# Side-chain recognition between a minibinder and a bacterial response regulator

The target is a response regulator from Actinomycetota, a member of the family that relays signals in bacterial two-component systems. Its binding site is a largely helical surface bordered by loops, and its partner here is a 65-residue minibinder.

Target sequence: MSEVVEEIANLRVLIVEDNNLTRISLASTCQLHGIEVVLEASSAKEAMNAITRNKDCNPNVALLDLDLGDGPTGIDLAWGLRRHNPLIGLVILSSYKDPRLTGRKLPELPEYAQYLIKSEVTDAEILIQSLLQSQHHDGSAEISKSNSHELTDSEINLLRLVWEGHSNSQIGKIKSITPKSVETAISRLSKKIDIEYSNEINQRILLAKFYQELTGKIS

Starting binder: MSRSEERLERFLEKFDPSYVFKLAALLMDGDPDFDEAVEAARKWFPDYDEEDIRELVEFMIEELR

Structure prediction before any mutation:
Amino acid sequence: MSEVVEEIANLRVLIVEDNNLTRISLASTCQLHGIEVVLEASSAKEAMNAITRNKDCNPNVALLDLDLGDGPTGIDLAWGLRRHNPLIGLVILSSYKDPRLTGRKLPELPEYAQYLIKSEVTDAEILIQSLLQSQHHDGSAEISKSNSHELTDSEINLLRLVWEGHSNSQIGKIKSITPKSVETAISRLSKKIDIEYSNEINQRILLAKFYQELTGKIS
Amino acid sequence: MSRSEERLERFLEKFDPSYVFKLAALLMDGDPDFDEAVEAARKWFPDYDEEDIRELVEFMIEELR
Repeated sequence: MSEVVEEIANLRVLIVEDNNLTRISLASTCQLHGIEVVLEASSAKEAMNAITRNKDCNPNVALLDLDLGDGPTGIDLAWGLRRHNPLIGLVILSSYKDPRLTGRKLPELPEYAQYLIKSEVTDAEILIQSLLQSQHHDGSAEISKSNSHELTDSEINLLRLVWEGHSNSQIGKIKSITPKSVETAISRLSKKIDIEYSNEINQRILLAKFYQELTGKIS
Repeated sequence: MSRSEERLERFLEKFDPSYVFKLAALLMDGDPDFDEAVEAARKWFPDYDEEDIRELVEFMIEELR
């Protein structure tokens, strides 16, 4: 029996996803490949209650949607699960290439957590590898850097404010800086992401489009 | 089990569940129209009959709205 098949048979998965279609599809994918799904929940609160009430289930990995609607996020839940079981594997599912693009200030991912973009789950092997990788707490692979990972938190926040349609004056008030300083920051950001500078209106449209593409939305 | 869940289980007898998950992600993130969703699914799932793909897409759009 191969070592990988034995590792898969040892997984006991908690799935937390508020959309029924997505949750059932994930559970079925796991089950089809010999992965035991021991708990399912539709919210962070429900998940923690289920863990507390079902001590015999003892999941060793959690597959968590980042966006769980109102209330705690999948990252908040990930930290709660690690406080309960420091060795639990964590896989965060997201529509966003970078969790900072949710429009919320999110905590950092727990150590060794895997981040998986939902649209990249083209077959079960991608999901399985992420679950297996999450079990390795001793020198986890670095999270792969993307273009969005090169942006600072301040730069992402600036992109969001531009996408929301705020003027330089409004952004200056929000950030407690002058509108001229906002203009300078926008110019620096545009150069950093290789947007050809033209005039303020065109530049802002390109920045907003760039932010929209980073959120994973189609057109 | 709800009617929607029963219908989904029947589709999962035909379709690999990981492909169903990917299609759900497309429909939730991009909000494509029916023809766009079918075209994307045909590219991703070339081994499936086009009529089965259309039925799945119709169901999933109805479920996700």

The site centres on the target helix running from N20 to L32, flanked by target S95 and the stretch from K118 to A124. The binder's second helix makes most of the starting contacts, while its first and fourth helices meet target L21 and I24.

All structures and outcomes here are computed, and none has been checked by experiment. Each candidate alters the binder and is compared with the working design, the best version up to that point.

## 1. K22R

In the binder's second helix, K22 lies against target T122 and hydrogen-bonds to the backbone of target S119. With K22R, the modelled complex seems far more tightly bound, and the change is carried forward.

Arginine keeps the T122 contact but loses the hydrogen bond, while binder V20 now meets target S25. The longer side chain may let the helix settle more favorably, although the contacts do not explain so large a gain.

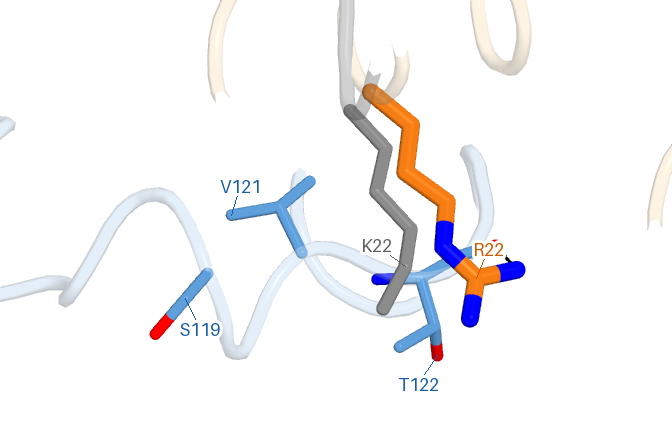
K22R beside target S119, V121 and T122, with the old side chain in gray, the new one in orange and target residues in blue. Only one of the repeated predictions is pictured each time, with dashes for its possible hydrogen bonds; only those that persist from model to model count as bonds in the text.

## 2. L27I

Binder L27, also in the second helix, has no consistent contact with the target. Swapped into the working design, L27I makes little difference to predicted binding, so leucine stays.

Isoleucine is just as uninvolved. An exchange of similar hydrophobic residues away from the interface probably goes unnoticed by the target.

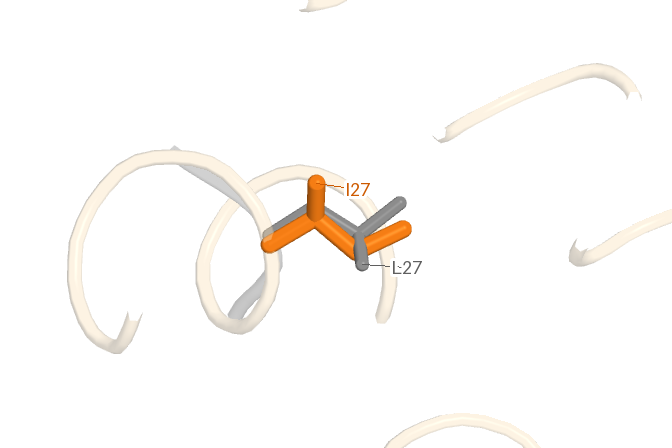
L27I, with no target residue near enough to be drawn.

## 3. S18I+Y19Q

Early in the second helix, binder S18 touches target A124 and makes a backbone hydrogen bond to target T29; binder Y19 only grazes target T122. The expectation from the model is that S18I+Y19Q strengthens binding, and both changes join the working design.

I18 retains the hydrogen bond and spreads across target T29, V121, D123 and A124. Q19 hydrogen-bonds to the backbone of target T122, and binder L12 now reaches target S25. Fuller packing and the new polar contact are both plausible contributors, and this candidate cannot separate them.

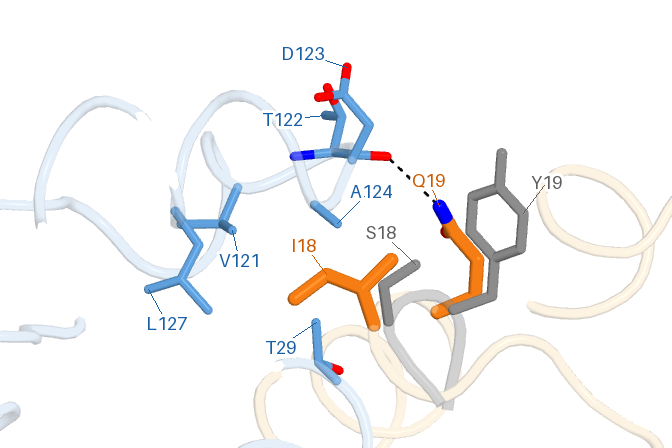
S18I+Y19Q among target T29, V121, T122, D123, A124 and L127.

## 4. I18S+M28A

Binder I18 covers the patch between target T29 and A124, while M28, farther along the same helix, rests on target N19. The variant I18S+M28A shows a loss of predicted affinity and is set aside.

Serine preserves the backbone hydrogen bond but gives up the packing against target T29 and V121, and alanine scarcely reaches target N19. Both changes remove nonpolar surface from the interface, so either could be responsible.

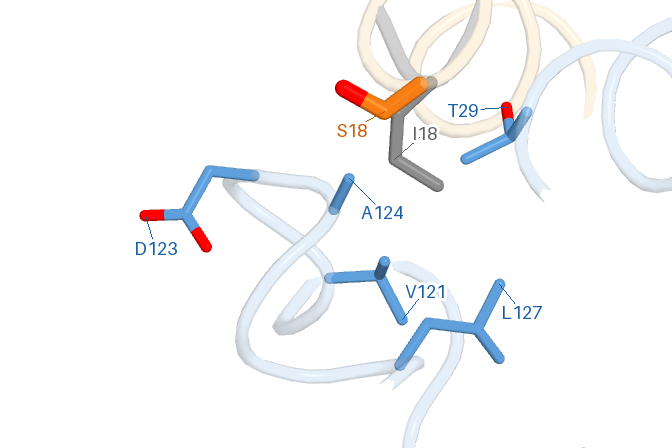
I18S with target T29, V121, D123, A124 and L127.

## 5. V20Q

Binder V20, in the second helix, sits against target S25. V20Q leaves the design a much weaker binder in the prediction, and valine is retained.

Glutamine makes only marginal contact with S25, and binder L12 loses its hold on the same residue. The likely lesson is that a polar target residue need not call for a polar partner: this serine seems better served by a compact nonpolar neighbor.

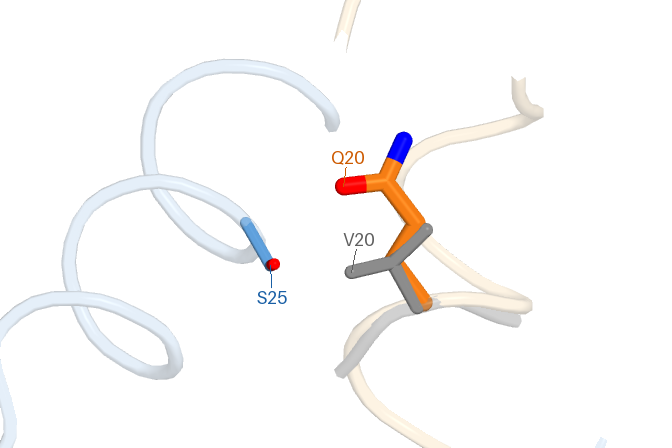
V20Q next to target S25.

## 6. F59Q

In the fourth helix, binder F59 merely brushes target L21. Put simply, F59Q is predicted to make the binder stick about as well as before, and it is not adopted.

Glutamine finds no lasting partner. The binder's first helix trades contacts: E5 gains a salt bridge to target R23, while L12 leaves target I24 and S25. These shifts may offset each other, and the aromatic ring appears dispensable.

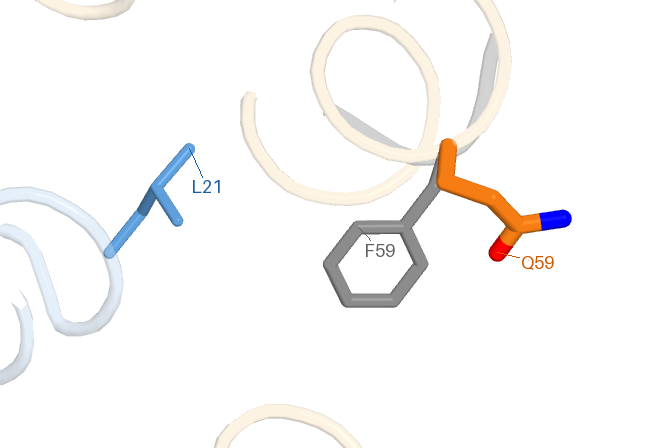
F59Q near target L21.

## 7. L12E

From the first helix, binder L12 leans on target I24 and S25. With L12E, the computed complex seems far more loosely bound, so leucine remains.

Glutamate forms hydrogen bonds to target S25 and S28 but abandons I24. A carboxylate is costly to strip of water, and these bonds probably cannot repay that cost along with the lost hydrophobic contact.

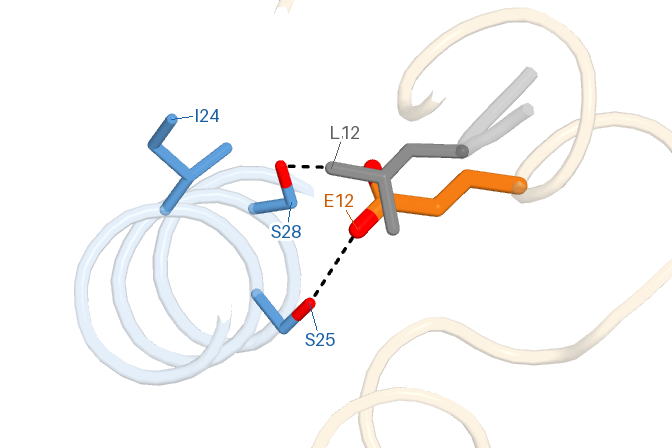
L12E facing target I24, S25 and S28.

## 8. I18G

Binder I18 contacts target T29, V121, D123 and A124. Introduced into the working design, I18G impairs predicted binding and is discarded.

Only the backbone hydrogen bond to T29 survives at this position. Glycine also favors helices poorly, but since the serine-containing candidate fell back too, the simpler inference is that this patch rewards a substantial nonpolar side chain.

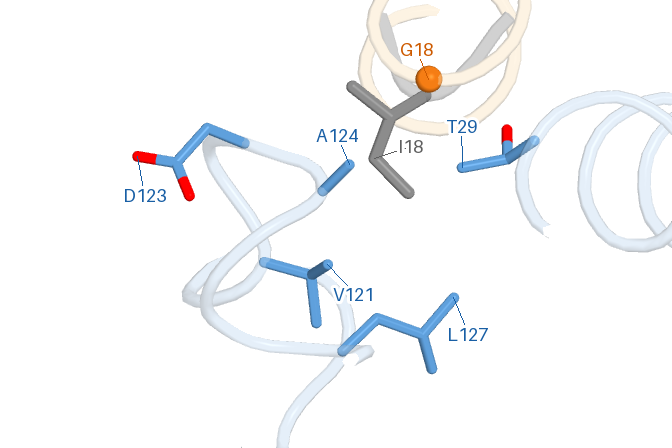
I18G amid target T29, V121, D123, A124 and L127.

## 9. F21L+M28I

In the middle of the second helix, binder F21 nestles among target T22, L26 and K118, while binder M28 meets target N19. The model's estimate is that F21L+M28I greatly weakens binding, and neither change is kept.

Leucine still touches target T22 and L26 but falls short of K118. Isoleucine loses target N19 and only skims T22, and binder L12 and V20 both part from target S25. Shorter reach at either changed position could unsettle the whole helix.

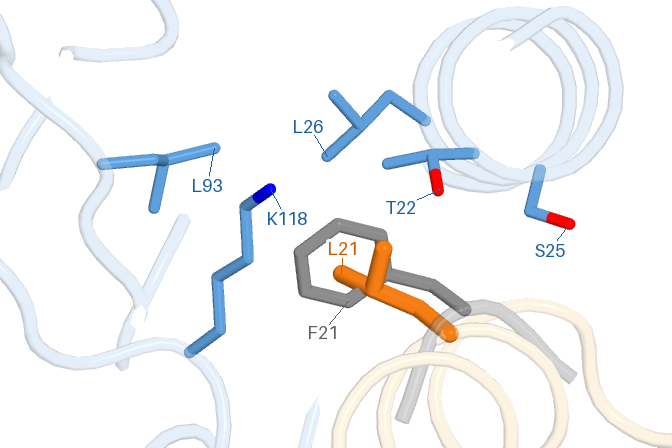
F21L with target T22, S25, L26, L93 and K118.

## 10. P17V

Binder P17, at the start of the second helix, fits against target S28, T29 and L32. For P17V, the result is a large loss of predicted affinity, and proline stays.

The model cannot place this binder on the target with confidence, so no new contacts can be described. Proline's ring restrains the backbone and suits the first turn of a helix, a role valine may be unable to fill.

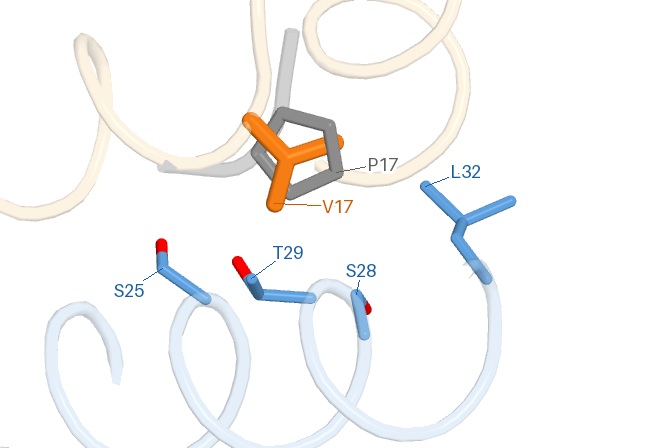
P17V by target S25, S28, T29 and L32.

## 11. F21M

This candidate alters only binder F21, the ring lodged among target T22, L26 and K118. F21M leaves the design a weaker binder by prediction, so phenylalanine is kept.

Methionine reaches all of those residues and target V121 too, yet binder L12 and V20 again lose target S25. Taken with the leucine candidate, this suggests that a broad, rigid ring seats the helix better than an aliphatic chain does.

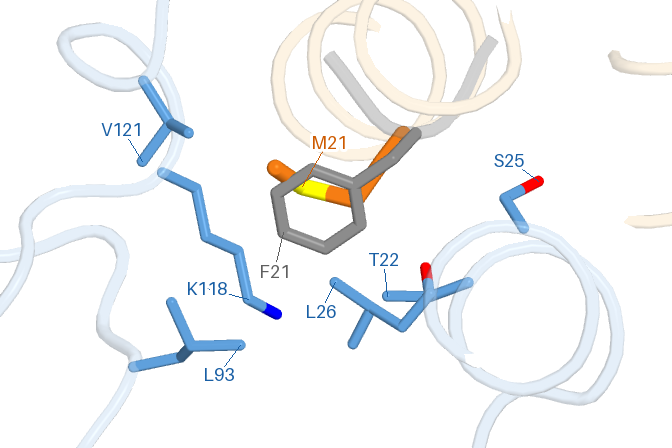
F21M surrounded by target T22, S25, L26, L93, K118 and V121.

## 12. L26N+M60Q

Binder L26, in the second helix, lightly touches target I218, and binder M60, in the fourth, lies on target L21. In plain terms, L26N+M60Q is expected to make the binder stick less tightly, and the pair is dropped.

Asparagine has no persistent contact. Glutamine stays on target L21 and adds a hydrogen bond to target N19, but binder E63 and L64 lose L21. A disturbed nonpolar cover over that leucine is one possible cause, though L26N may share the blame.

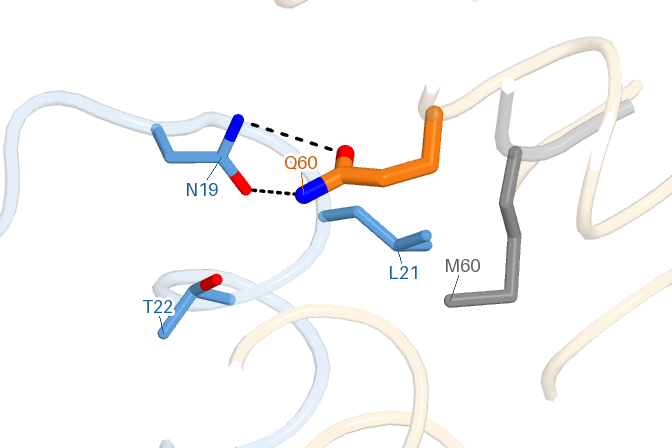
M60Q beside target N19, L21 and T22.

## 13. A25D

Binder A25, in the second helix, touches target K118. With A25D, the modelled complex seems about as tightly bound, and the working design is unchanged.

Aspartate rests against the lysine without forming a salt bridge, while binder L12 and V20 slip off target S25. Any attraction between the charges may be cancelled by the cost of shielding them from water.

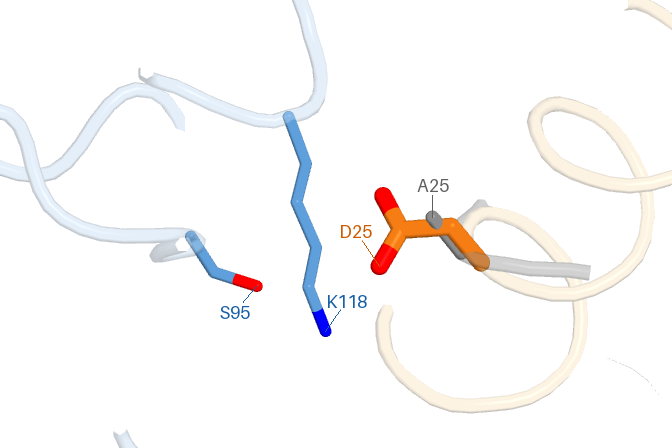
A25D near target S95 and K118.

## 14. P17M

The ring of binder P17 meets target S28, T29 and L32. Placed in the working design, P17M severely impairs predicted binding and is rejected.

Methionine keeps only S28, and binder I18 next door loses its backbone hydrogen bond to target T29. Since branched and flexible hydrophobic replacements both fare badly, proline's shape and backbone restraint probably matter more than hydrophobicity alone.

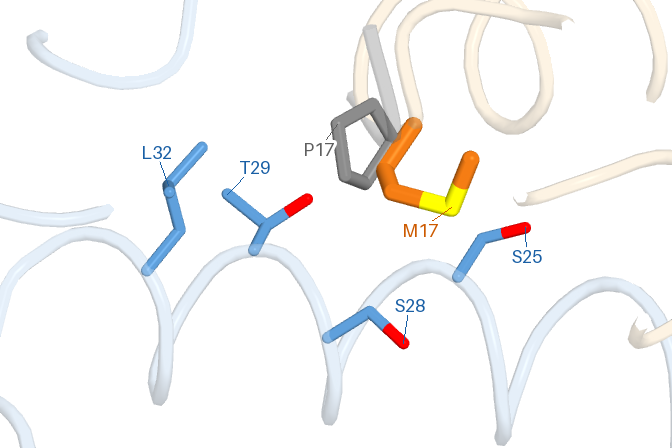
P17M alongside target S25, S28, T29 and L32.

## 15. V20A+R22Y

In the second helix, binder V20 contacts target S25, and binder R22 contacts target T122. The computed outlook is that V20A+R22Y sharply weakens binding, so both existing residues remain.

Alanine hardly reaches S25. Tyrosine lies against target S119 and T122, but binder Q19 loses its hydrogen bond to the T122 backbone. The loss fits the sensitivity already seen at position 20, although the bulky ring could also be at fault.

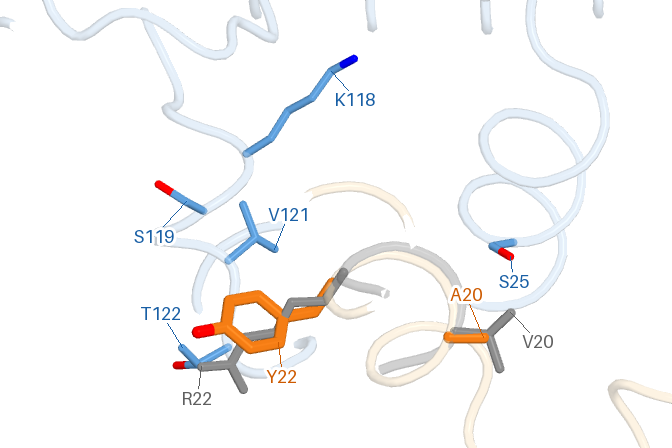
V20A+R22Y with target S25, K118, S119, V121 and T122.

## 16. A25V

Binder A25 offers only a methyl group to target K118. The variant A25V shows a gain in predicted affinity and becomes the working design.

Valine has the same partner, so the contacts alone do not account for the gain. Lysine's charge sits on a long hydrocarbon stem, which valine may cover more fully. That would also explain why the polar aspartate brings no benefit.

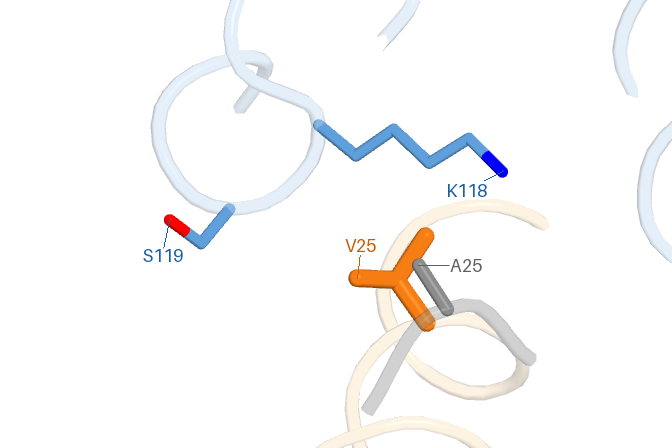
A25V next to target K118 and S119.

## 17. F59I+L64V

In the fourth helix, binder F59 is at the fringe of target L21, while binder L64 presses against it. F59I+L64V leaves the design a far weaker binder in the model and is not carried forward.

Isoleucine makes no stable contact, and valine only grazes target N19 and L21. Because position 59 tolerates glutamine, shortening L64 is the likelier cause, but that change is not tested alone.

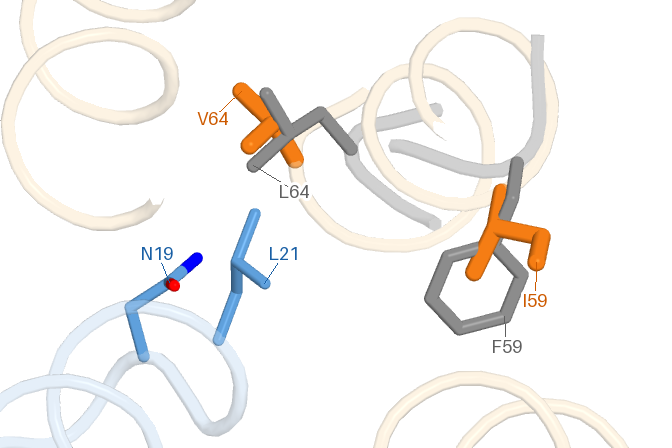
F59I+L64V near target N19 and L21.

## 18. E9R

Binder E9, in the first helix, just skirts target I24. Simply put, E9R is predicted to leave the binder sticking much as before, and glutamate is kept.

Arginine does settle against I24. The position is probably exposed enough that neither this contact nor the reversed charge counts for much.

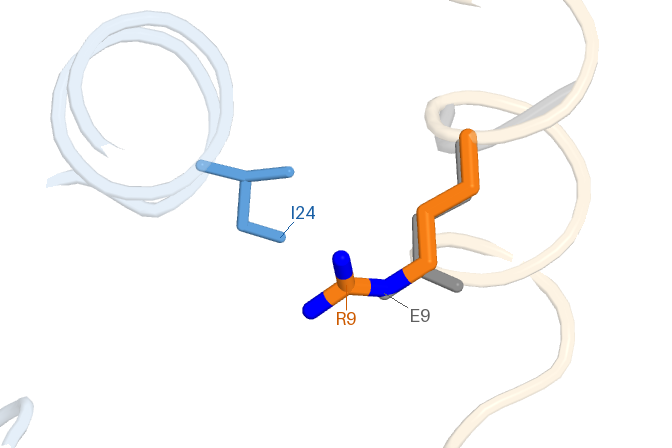
E9R beside target I24.

## What this target wants from a binder

The best design overall is candidate 16, which carries S18I+Y19Q+K22R+A25V. It is predicted to bind far better than the starting binder, and its interface is modelled with confidence.

Final binder: MSRSEERLERFLEKFDPIQVFRLAVLLMDGDPDFDEAVEAARKWFPDYDEEDIRELVEFMIEELR

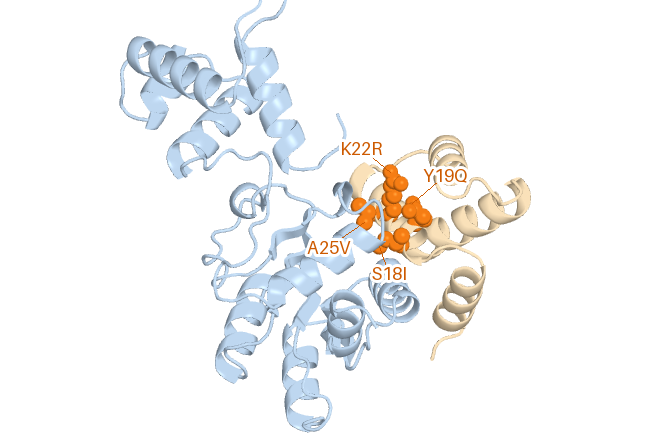
The final complex, with the target in pale blue, the binder in pale orange and the side chains that differ from the start as orange spheres.

The predictions favor an interface carried by the binder's second helix. They favor proline at position 17 against target S28, T29 and L32, a sizeable nonpolar residue at 18 between target T29 and A124, and phenylalanine at 21 among target T22, L26 and K118. Valine suits position 20 against target S25 and position 25 against target K118. Arginine is preferred to lysine at 22, beside target T122. Glutamine at 19 bonds to the T122 backbone, though its separate value is unknown.

On the flanks, the predictions favor leucine at binder position 12 over target I24 and S25. Evidence from paired changes also supports keeping binder M28 by target N19, and binder M60 and L64 around target L21. Positions 9, 27 and 59 each tolerate a substitution.

The changes to avoid, by these predictions, are replacing the proline or the phenylalanine at 21, shrinking position 18, and trading close nonpolar packing for polar groups, even where those groups gain hydrogen bonds.